# Editing a minibinder against a DUF3168 domain-containing protein

The target was a DUF3168 domain-containing protein from Sphingomonadaceae.

Target sequence: MARARHREIRRAALAELKADAPLLAIIPADSIFPQTVPANPAWPLVKTGVLSAVTPVRGACINGAESIFAVHGFTSGVRQGSQLIETAEDHASRIGDAIAVALDGKRLPLEGGGTVRIRWTGAQLLQDAQEAGGYHTVQNFRVRHLS

Starting binder sequence: SEEQMQRILAIFNLMDQIQEVLFETGDEEAIYRLIRELLRYIRNVSDQVLRMVIQFLERVFRELSS

All structures and outcomes described here were computed, and none was tested by experiment.

## Leu9 to Phe and Gln48 to Asn

In the starting binder, the first baseline, Leu9 in helix 1 lay against target Val37, Trp43 and Phe74. Gln48 in helix 3 touched target Leu126 and hydrogen-bonded to the backbone of Leu125 and Gln127. The candidate carrying both edits ranked lower. It could not be placed reliably on the target, so either the bulkier ring or the shorter amide may have been responsible.

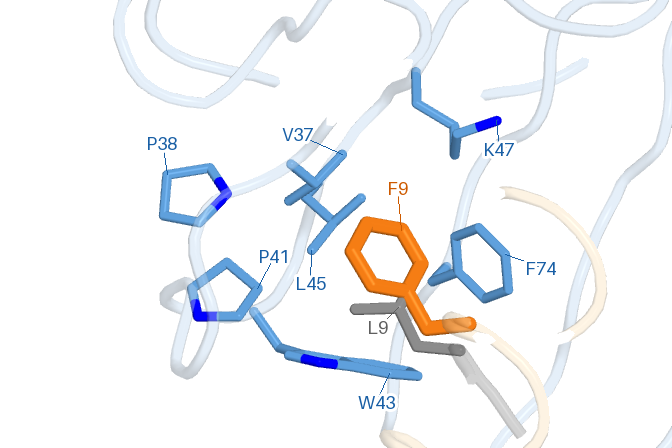
Leu9 to Phe, with the old side chain in gray, the new one in orange, and target residues including Val37, Trp43 and Phe74 in blue. The close-ups each come from a single predicted structure, whose polar contacts are dashed; only those that persist from model to model count as bonds in the text.

## Val49 to Ser

Binder Val49, in helix 3, rested on target Leu126 and Asp128. With serine there, predicted binding was reduced. No dependable pose emerged, but a small polar side chain probably covered the leucine less well.

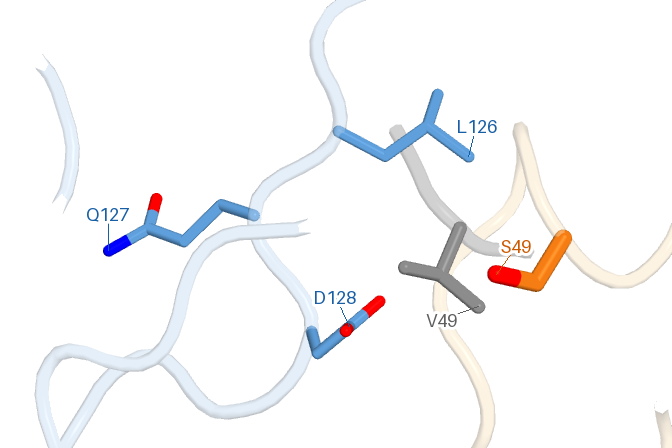
Val49 to Ser beside target Leu126, Gln127 and Asp128.

## Asn13 to Met

Asn13, in the binder's first helix, only grazed target Gln35, Val37 and Lys47. Methionine improved the modelled interface, and this candidate became the baseline. Met13 settled against target Val37 and Lys47, although binder Met52 lost contact with target Val138. The longer, nonpolar side chain seemed to fill space that asparagine had left open.

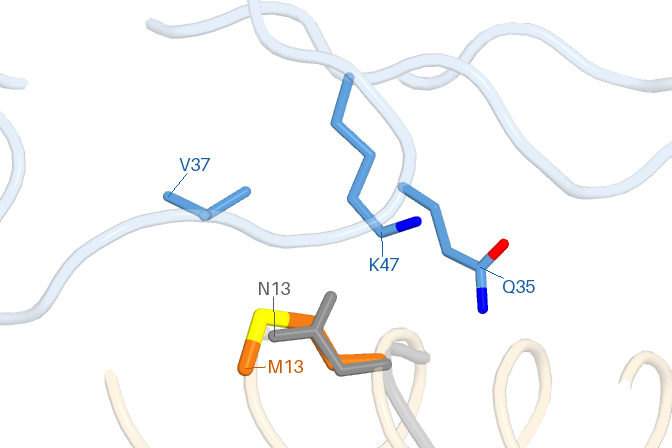
Asn13 to Met near target Gln35, Val37 and Lys47.

## Asn44 to Arg and Gln48 to Ile

Asn44, in a binder loop, shared a backbone hydrogen bond with target Gln130, while Gln48 bonded to the target backbone on either side of Leu126. This candidate was a poorer predicted binder. Arg44 kept the backbone bond. Ile48 still touched Leu126, but its side chain could not hydrogen-bond, and binder Val49 came away from that leucine. These losses pointed toward position 48 without isolating it.

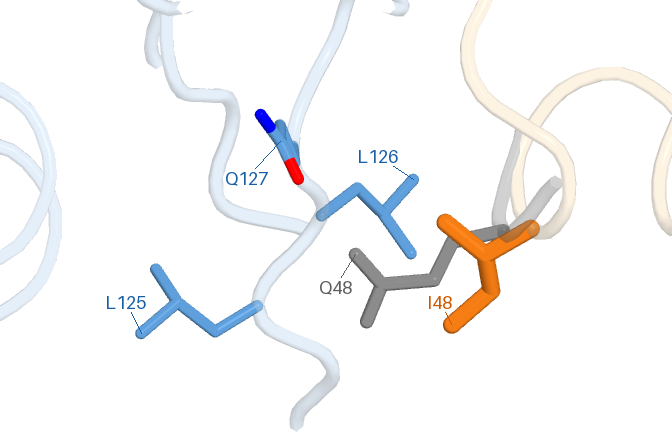
Gln48 to Ile beside target Leu125, Leu126 and Gln127.

## Ile8 to Val and Asn44 to Gly

Binder Ile8, in helix 1, contacted target Phe74 and Asp128, and Asn44 held target Gln130 through its backbone. The candidate ranked higher, and both edits were carried forward. Val8 touched only Asp128, Gly44 preserved the backbone bond, and binder Met5 gained contact with target Gly134. A smaller side chain or a more flexible loop may have let the binder seat better, but neither edit was tried alone.

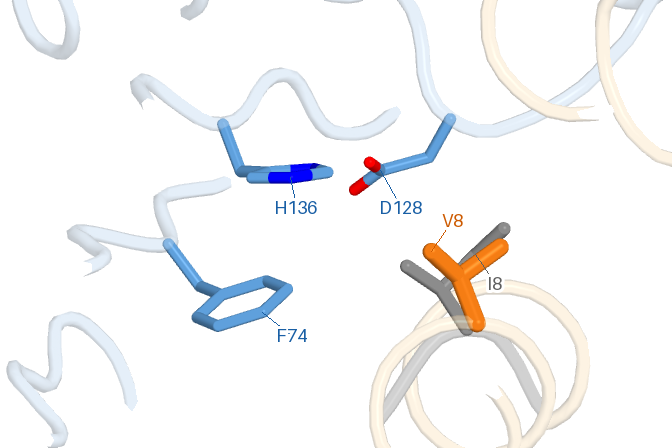
Ile8 to Val with target Phe74, Asp128 and His136.

## Met5 to Phe and Asp16 to Trp

In binder helix 1, Met5 lay against target Trp43, Ser76 and Gly134, while Asp16 formed a salt bridge with target Lys47 and touched Gly49 and Val50. Predicted binding was greatly reduced, and the binder's position became uncertain. Tryptophan could not supply the salt bridge, and either aromatic group may have crowded the interface.

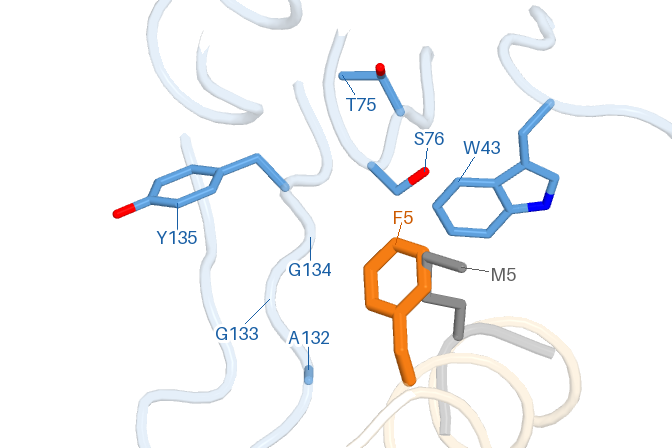
Met5 to Phe near target Trp43, Ser76 and Gly134.

## Arg51 to Glu

Arg51, in binder helix 3, had no lasting contact with the target. Reversing its charge left predicted binding essentially unchanged, and the baseline stood. Glu51 found no partner either, which probably explained the tolerance.

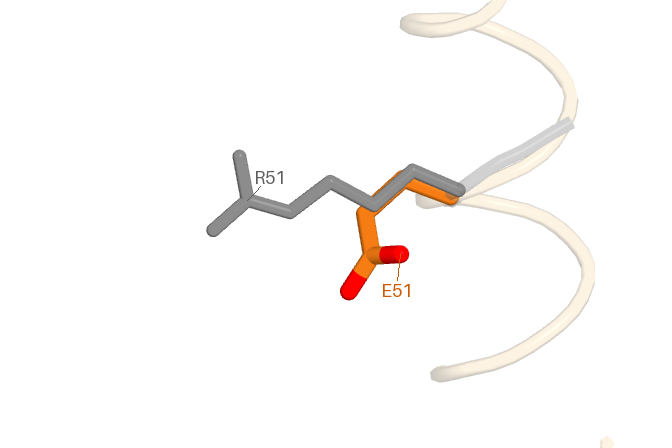
Arg51 to Glu, with no target residue close enough to draw.

## Asp16 to Ala and Met52 to Ala

Binder Asp16 paired with target Lys47, and Met52 in helix 3 leaned on target Leu126. With both trimmed to alanine, the candidate ranked far lower. It had no reliable pose. Removing a charge pair and a hydrophobic contact together was the likely cause, though their shares could not be separated.

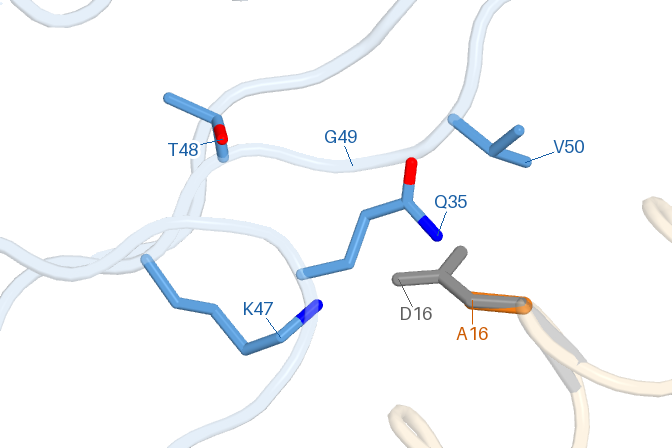
Asp16 to Ala, overlaid on the earlier design's pose, near target Lys47, Gly49 and Val50.

## Gln4 to Leu and Gln48 to Trp

Gln4, early in binder helix 1, touched target Ala129 in this baseline, and Gln48 bonded to the backbone of target Leu125 and Gln127. The modelled interface deteriorated sharply. Leu4 still met Ala129, whereas Trp48 kept only the contact with target Leu126. Elsewhere, binder Phe23, Gly44 and Val49 lost their respective contacts with target Val54, Gln130 and Leu126, suggesting that the large indole might have shifted the binder.

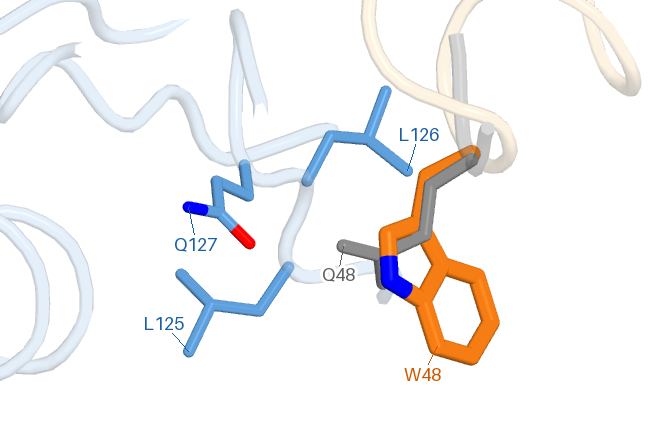
Gln48 to Trp beside target Leu125, Leu126 and Gln127.

## Val45 to Arg

Binder loop residue Val45 brushed target Asp128, Ala129 and Gln130. Arginine was predicted to destabilize the complex. It gained no firm contact, the backbone bond from binder Gly44 to Gln130 disappeared, and binder Gln4 left Ala129. The long, charged side chain may have disturbed the seating of the loop.

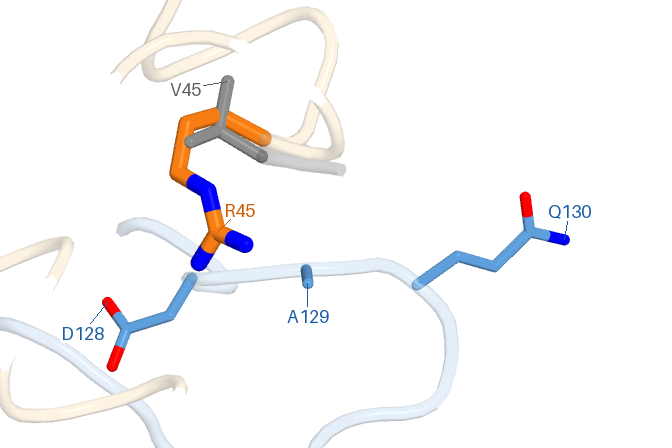
Val45 to Arg near target Asp128, Ala129 and Gln130.

## Asp16 to Ser

Here the only edit was at binder Asp16, the salt-bridge partner of target Lys47. The candidate ranked lower. Ser16 hydrogen-bonded to the lysine but no longer rested on target Gly49 and Val50. A neutral hydroxyl apparently could not replace the charge and fit of aspartate.

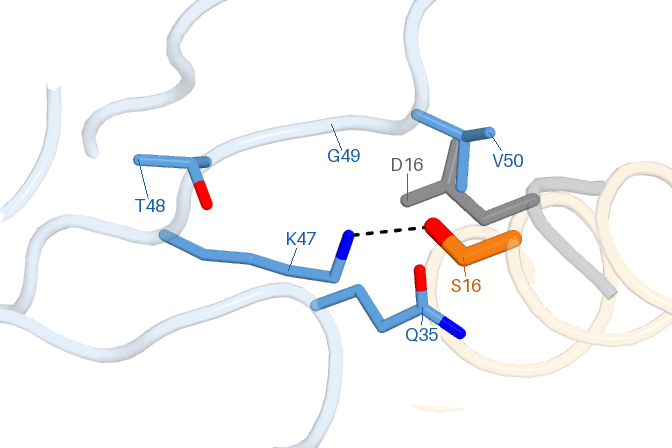
Asp16 to Ser with target Lys47, Gly49 and Val50.

## Gln48 to Lys

Binder Gln48 lay across target Leu126 and hydrogen-bonded to the flanking backbone. The lysine candidate ranked about level with the baseline and was not adopted. Lys48 kept the Leu126 contact without the hydrogen bonds, and binder Met5 gained contact with target Thr75. Those bonds therefore seemed dispensable, at least when another long, flexible, polar side chain occupied the position.

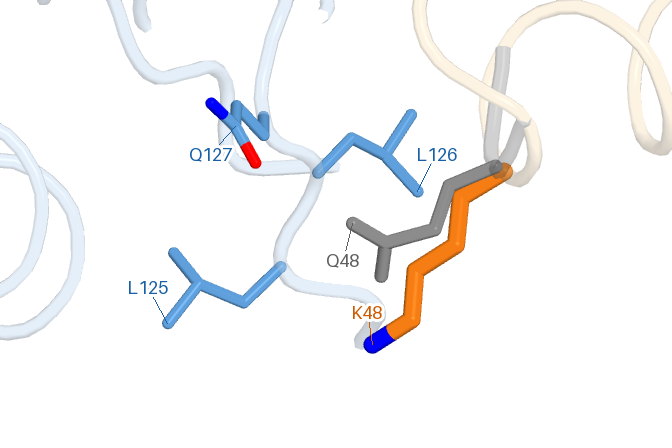
Gln48 to Lys beside target Leu125, Leu126 and Gln127.

## Gln4 to Asp, Leu9 to Ser and Glu24 to Asp

Along binder helix 1, Gln4 touched target Ala129, Leu9 nestled among target Val37, Leu45 and Phe74, and Glu24 had no stable partner. This candidate was a much poorer predicted binder, with no trustworthy placement. Putting serine into a hydrophobic cluster was the most plausible cause, although the aspartates could have contributed.

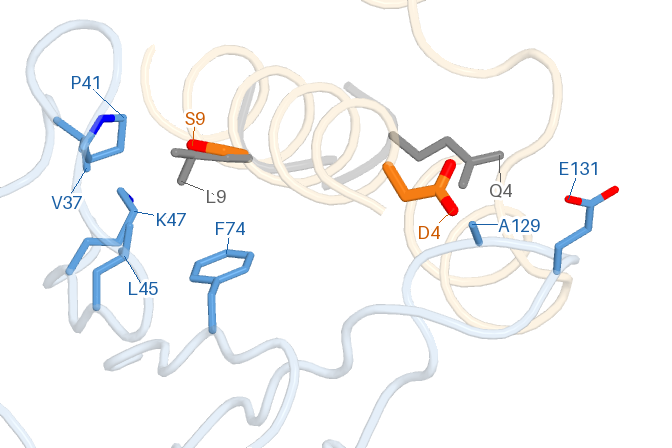
Leu9 to Ser and Gln4 to Asp, overlaid on the earlier design's pose, with target Val37, Leu45, Phe74 and Ala129.

## Gln6 to Arg

Gln6, in binder helix 1, made only glancing contact with target Asn40 and Trp43. Predicted binding was improved by arginine, which entered the baseline. Arg6 touched the same residues just as lightly, so the contacts did not explain the gain.

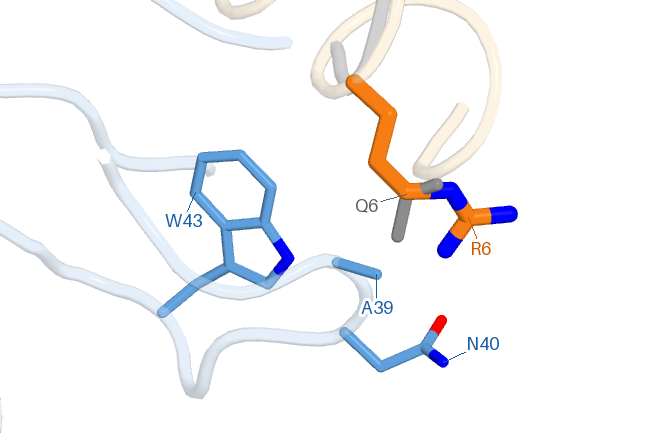
Gln6 to Arg near target Ala39, Asn40 and Trp43.

## Gln4 to Thr, Met13 to Gln and Met52 to Gln

Binder Gln4 met target Ala129, Met13 covered target Thr36, Val37 and Lys47, and Met52 touched target Leu126. The ranking hardly moved, and the baseline was retained. Thr4 and Gln52 kept those partners, while Gln13 lay against Lys47 and hydrogen-bonded to the Val37 backbone. Binder Leu9, Gln48 and Val49 lost their respective links to target Leu45, Leu125 and Leu126. The new bond may have offset these losses.

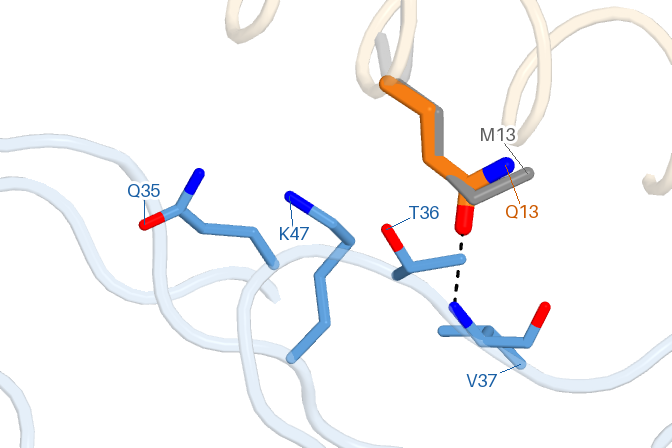
Met13 to Gln with target Thr36, Val37 and Lys47.

## Gln48 to Phe

This edit put an aromatic ring in place of the binder amide that bonded to the backbone of target Leu125 and Gln127. It was predicted to destabilize the complex severely. Phe48 lay on target Leu126 and Gln127 without hydrogen bonds. Binder Ser46 gained packing against target Asp128, but Val49 parted from Leu126. Since lysine had given up the same bonds at no evident cost, the rigid, nonpolar bulk of the ring was the likelier problem.

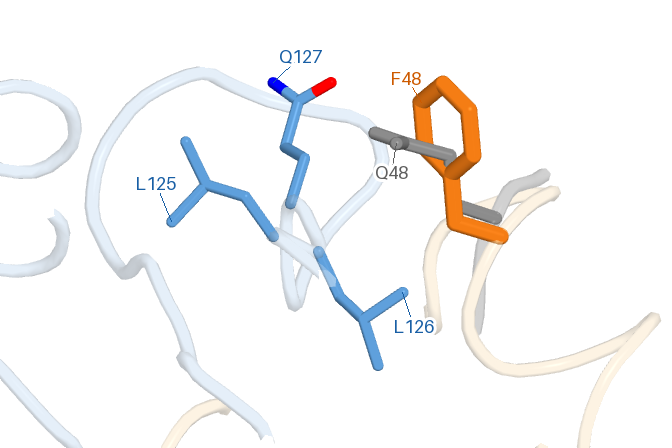
Gln48 to Phe beside target Leu125, Leu126 and Gln127.

## Arg43 to Glu and Val53 to Ile

Neither Arg43 in the binder loop nor Val53 in helix 3 consistently reached the target. Predicted binding stayed about the same, and the edits were dropped. Both new residues also lacked steady contacts, so they probably had little influence on the interface.

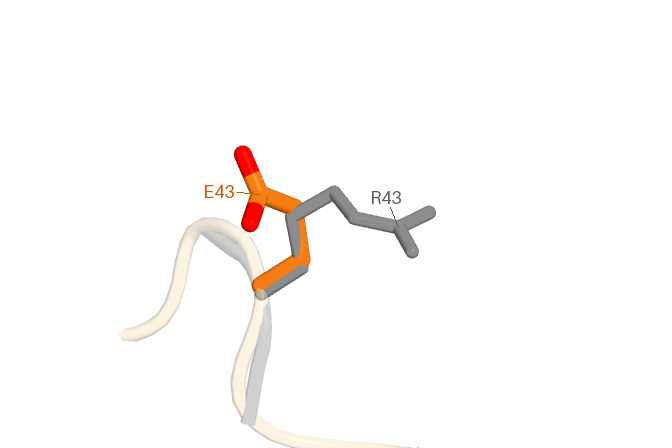
Arg43 to Glu, with no target residue near enough to show.

## Gln4 to Val, Phe23 to Asn and Ala30 to Glu

Binder Gln4 touched target Ala129, and Phe23, toward the other end of helix 1, rested on target His6 and Val54. Ala30 in helix 2 had no regular target contact. The modelled interface improved, and all three edits joined the baseline. Val4 stayed on Ala129, Asn23 hydrogen-bonded to the backbone of target Leu51, and Glu30 remained unengaged. Binder Arg6 also gained a hydrogen bond to target Asn40. The new bonds may have outweighed the lost aromatic packing, but no single edit could be credited.

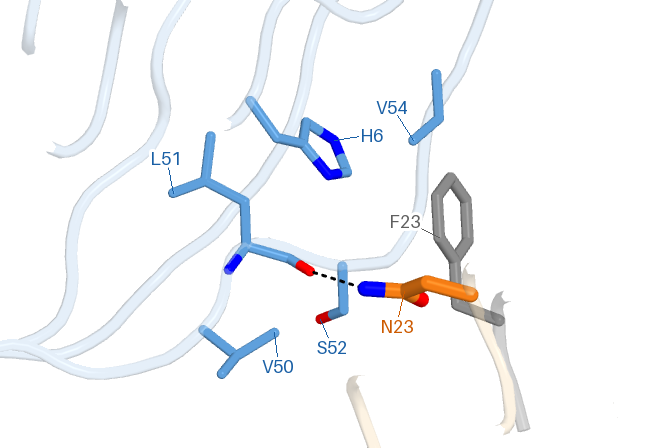
Phe23 to Asn near target His6, Leu51 and Val54.

## Met52 to Gln

Binder Met52 now spanned target Gln124, Leu126 and Val138. Glutamine made no appreciable difference to the ranking, so methionine stayed. Gln52 touched only Leu126, and binder Gln48 lost its bond to the backbone of target Leu125. Keeping a side chain against Leu126 may have been sufficient here.

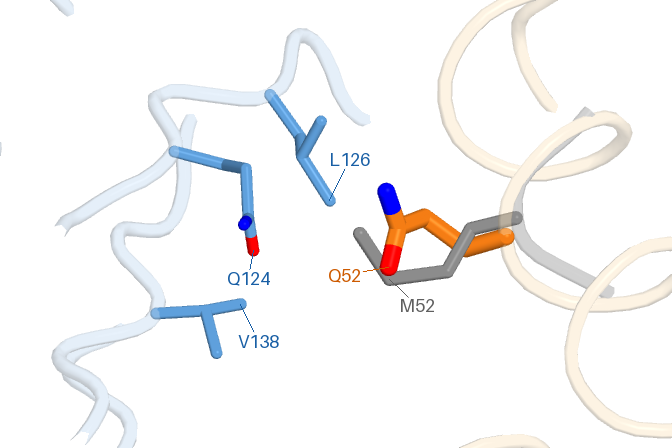
Met52 to Gln with target Gln124, Leu126 and Val138.

## The final design and what the predictions favored

The best design combined Gln4 to Val, Gln6 to Arg, Ile8 to Val, Asn13 to Met, Phe23 to Asn, Ala30 to Glu and Asn44 to Gly. It ranked far higher than the starting binder, and its interface was predicted with confidence.

Final binder sequence: SEEVMRRVLAIFMLMDQIQEVLNETGDEEEIYRLIRELLRYIRGVSDQVLRMVIQFLERVFRELSS

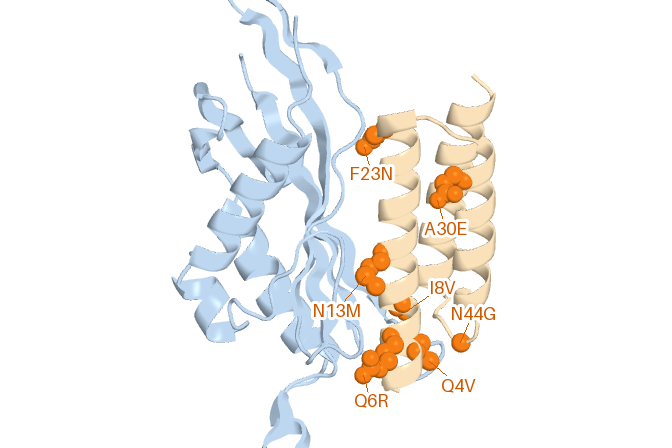
The final complex, with the target in pale blue, the binder in pale orange and side chains that differ from the start as orange spheres.

The predictions favored a hydrophobic face on binder helix 1: Met5 against target Trp43, Leu9 among target Val37, Trp43, Leu45 and Phe74, and Phe12, which was never edited, against target His72 and His136. At binder position 13, methionine suited target Val37 and Lys47 better than the shorter asparagine did. Polar contacts bordered this face, notably the salt bridge from binder Asp16 to target Lys47. In the binder, Arg6 was favored on its own, whereas Val4, Val8, Asn23, Glu30 and Gly44 were supported only in combination.

The binder's loop and helix 3 carried the rest of the interface. Gly44 and Ser46 bonded to the backbone of the target loop from Gln127 to Gln130, while Gln48, Val49 and Met52 gathered around target Leu126. Here the predictions favored a long, flexible, polar residue at 48 and nonpolar valine over serine at 49, and they accepted methionine or glutamine at 52.

They argued against an aromatic ring at binder position 48, arginine at 45 and removal of the negative charge at 16. Less conclusively, because other edits came along, they disfavored phenylalanine at 5 or 9 and serine at 9. Charge reversals away from the interface, at 43 and 51, offered no predicted benefit.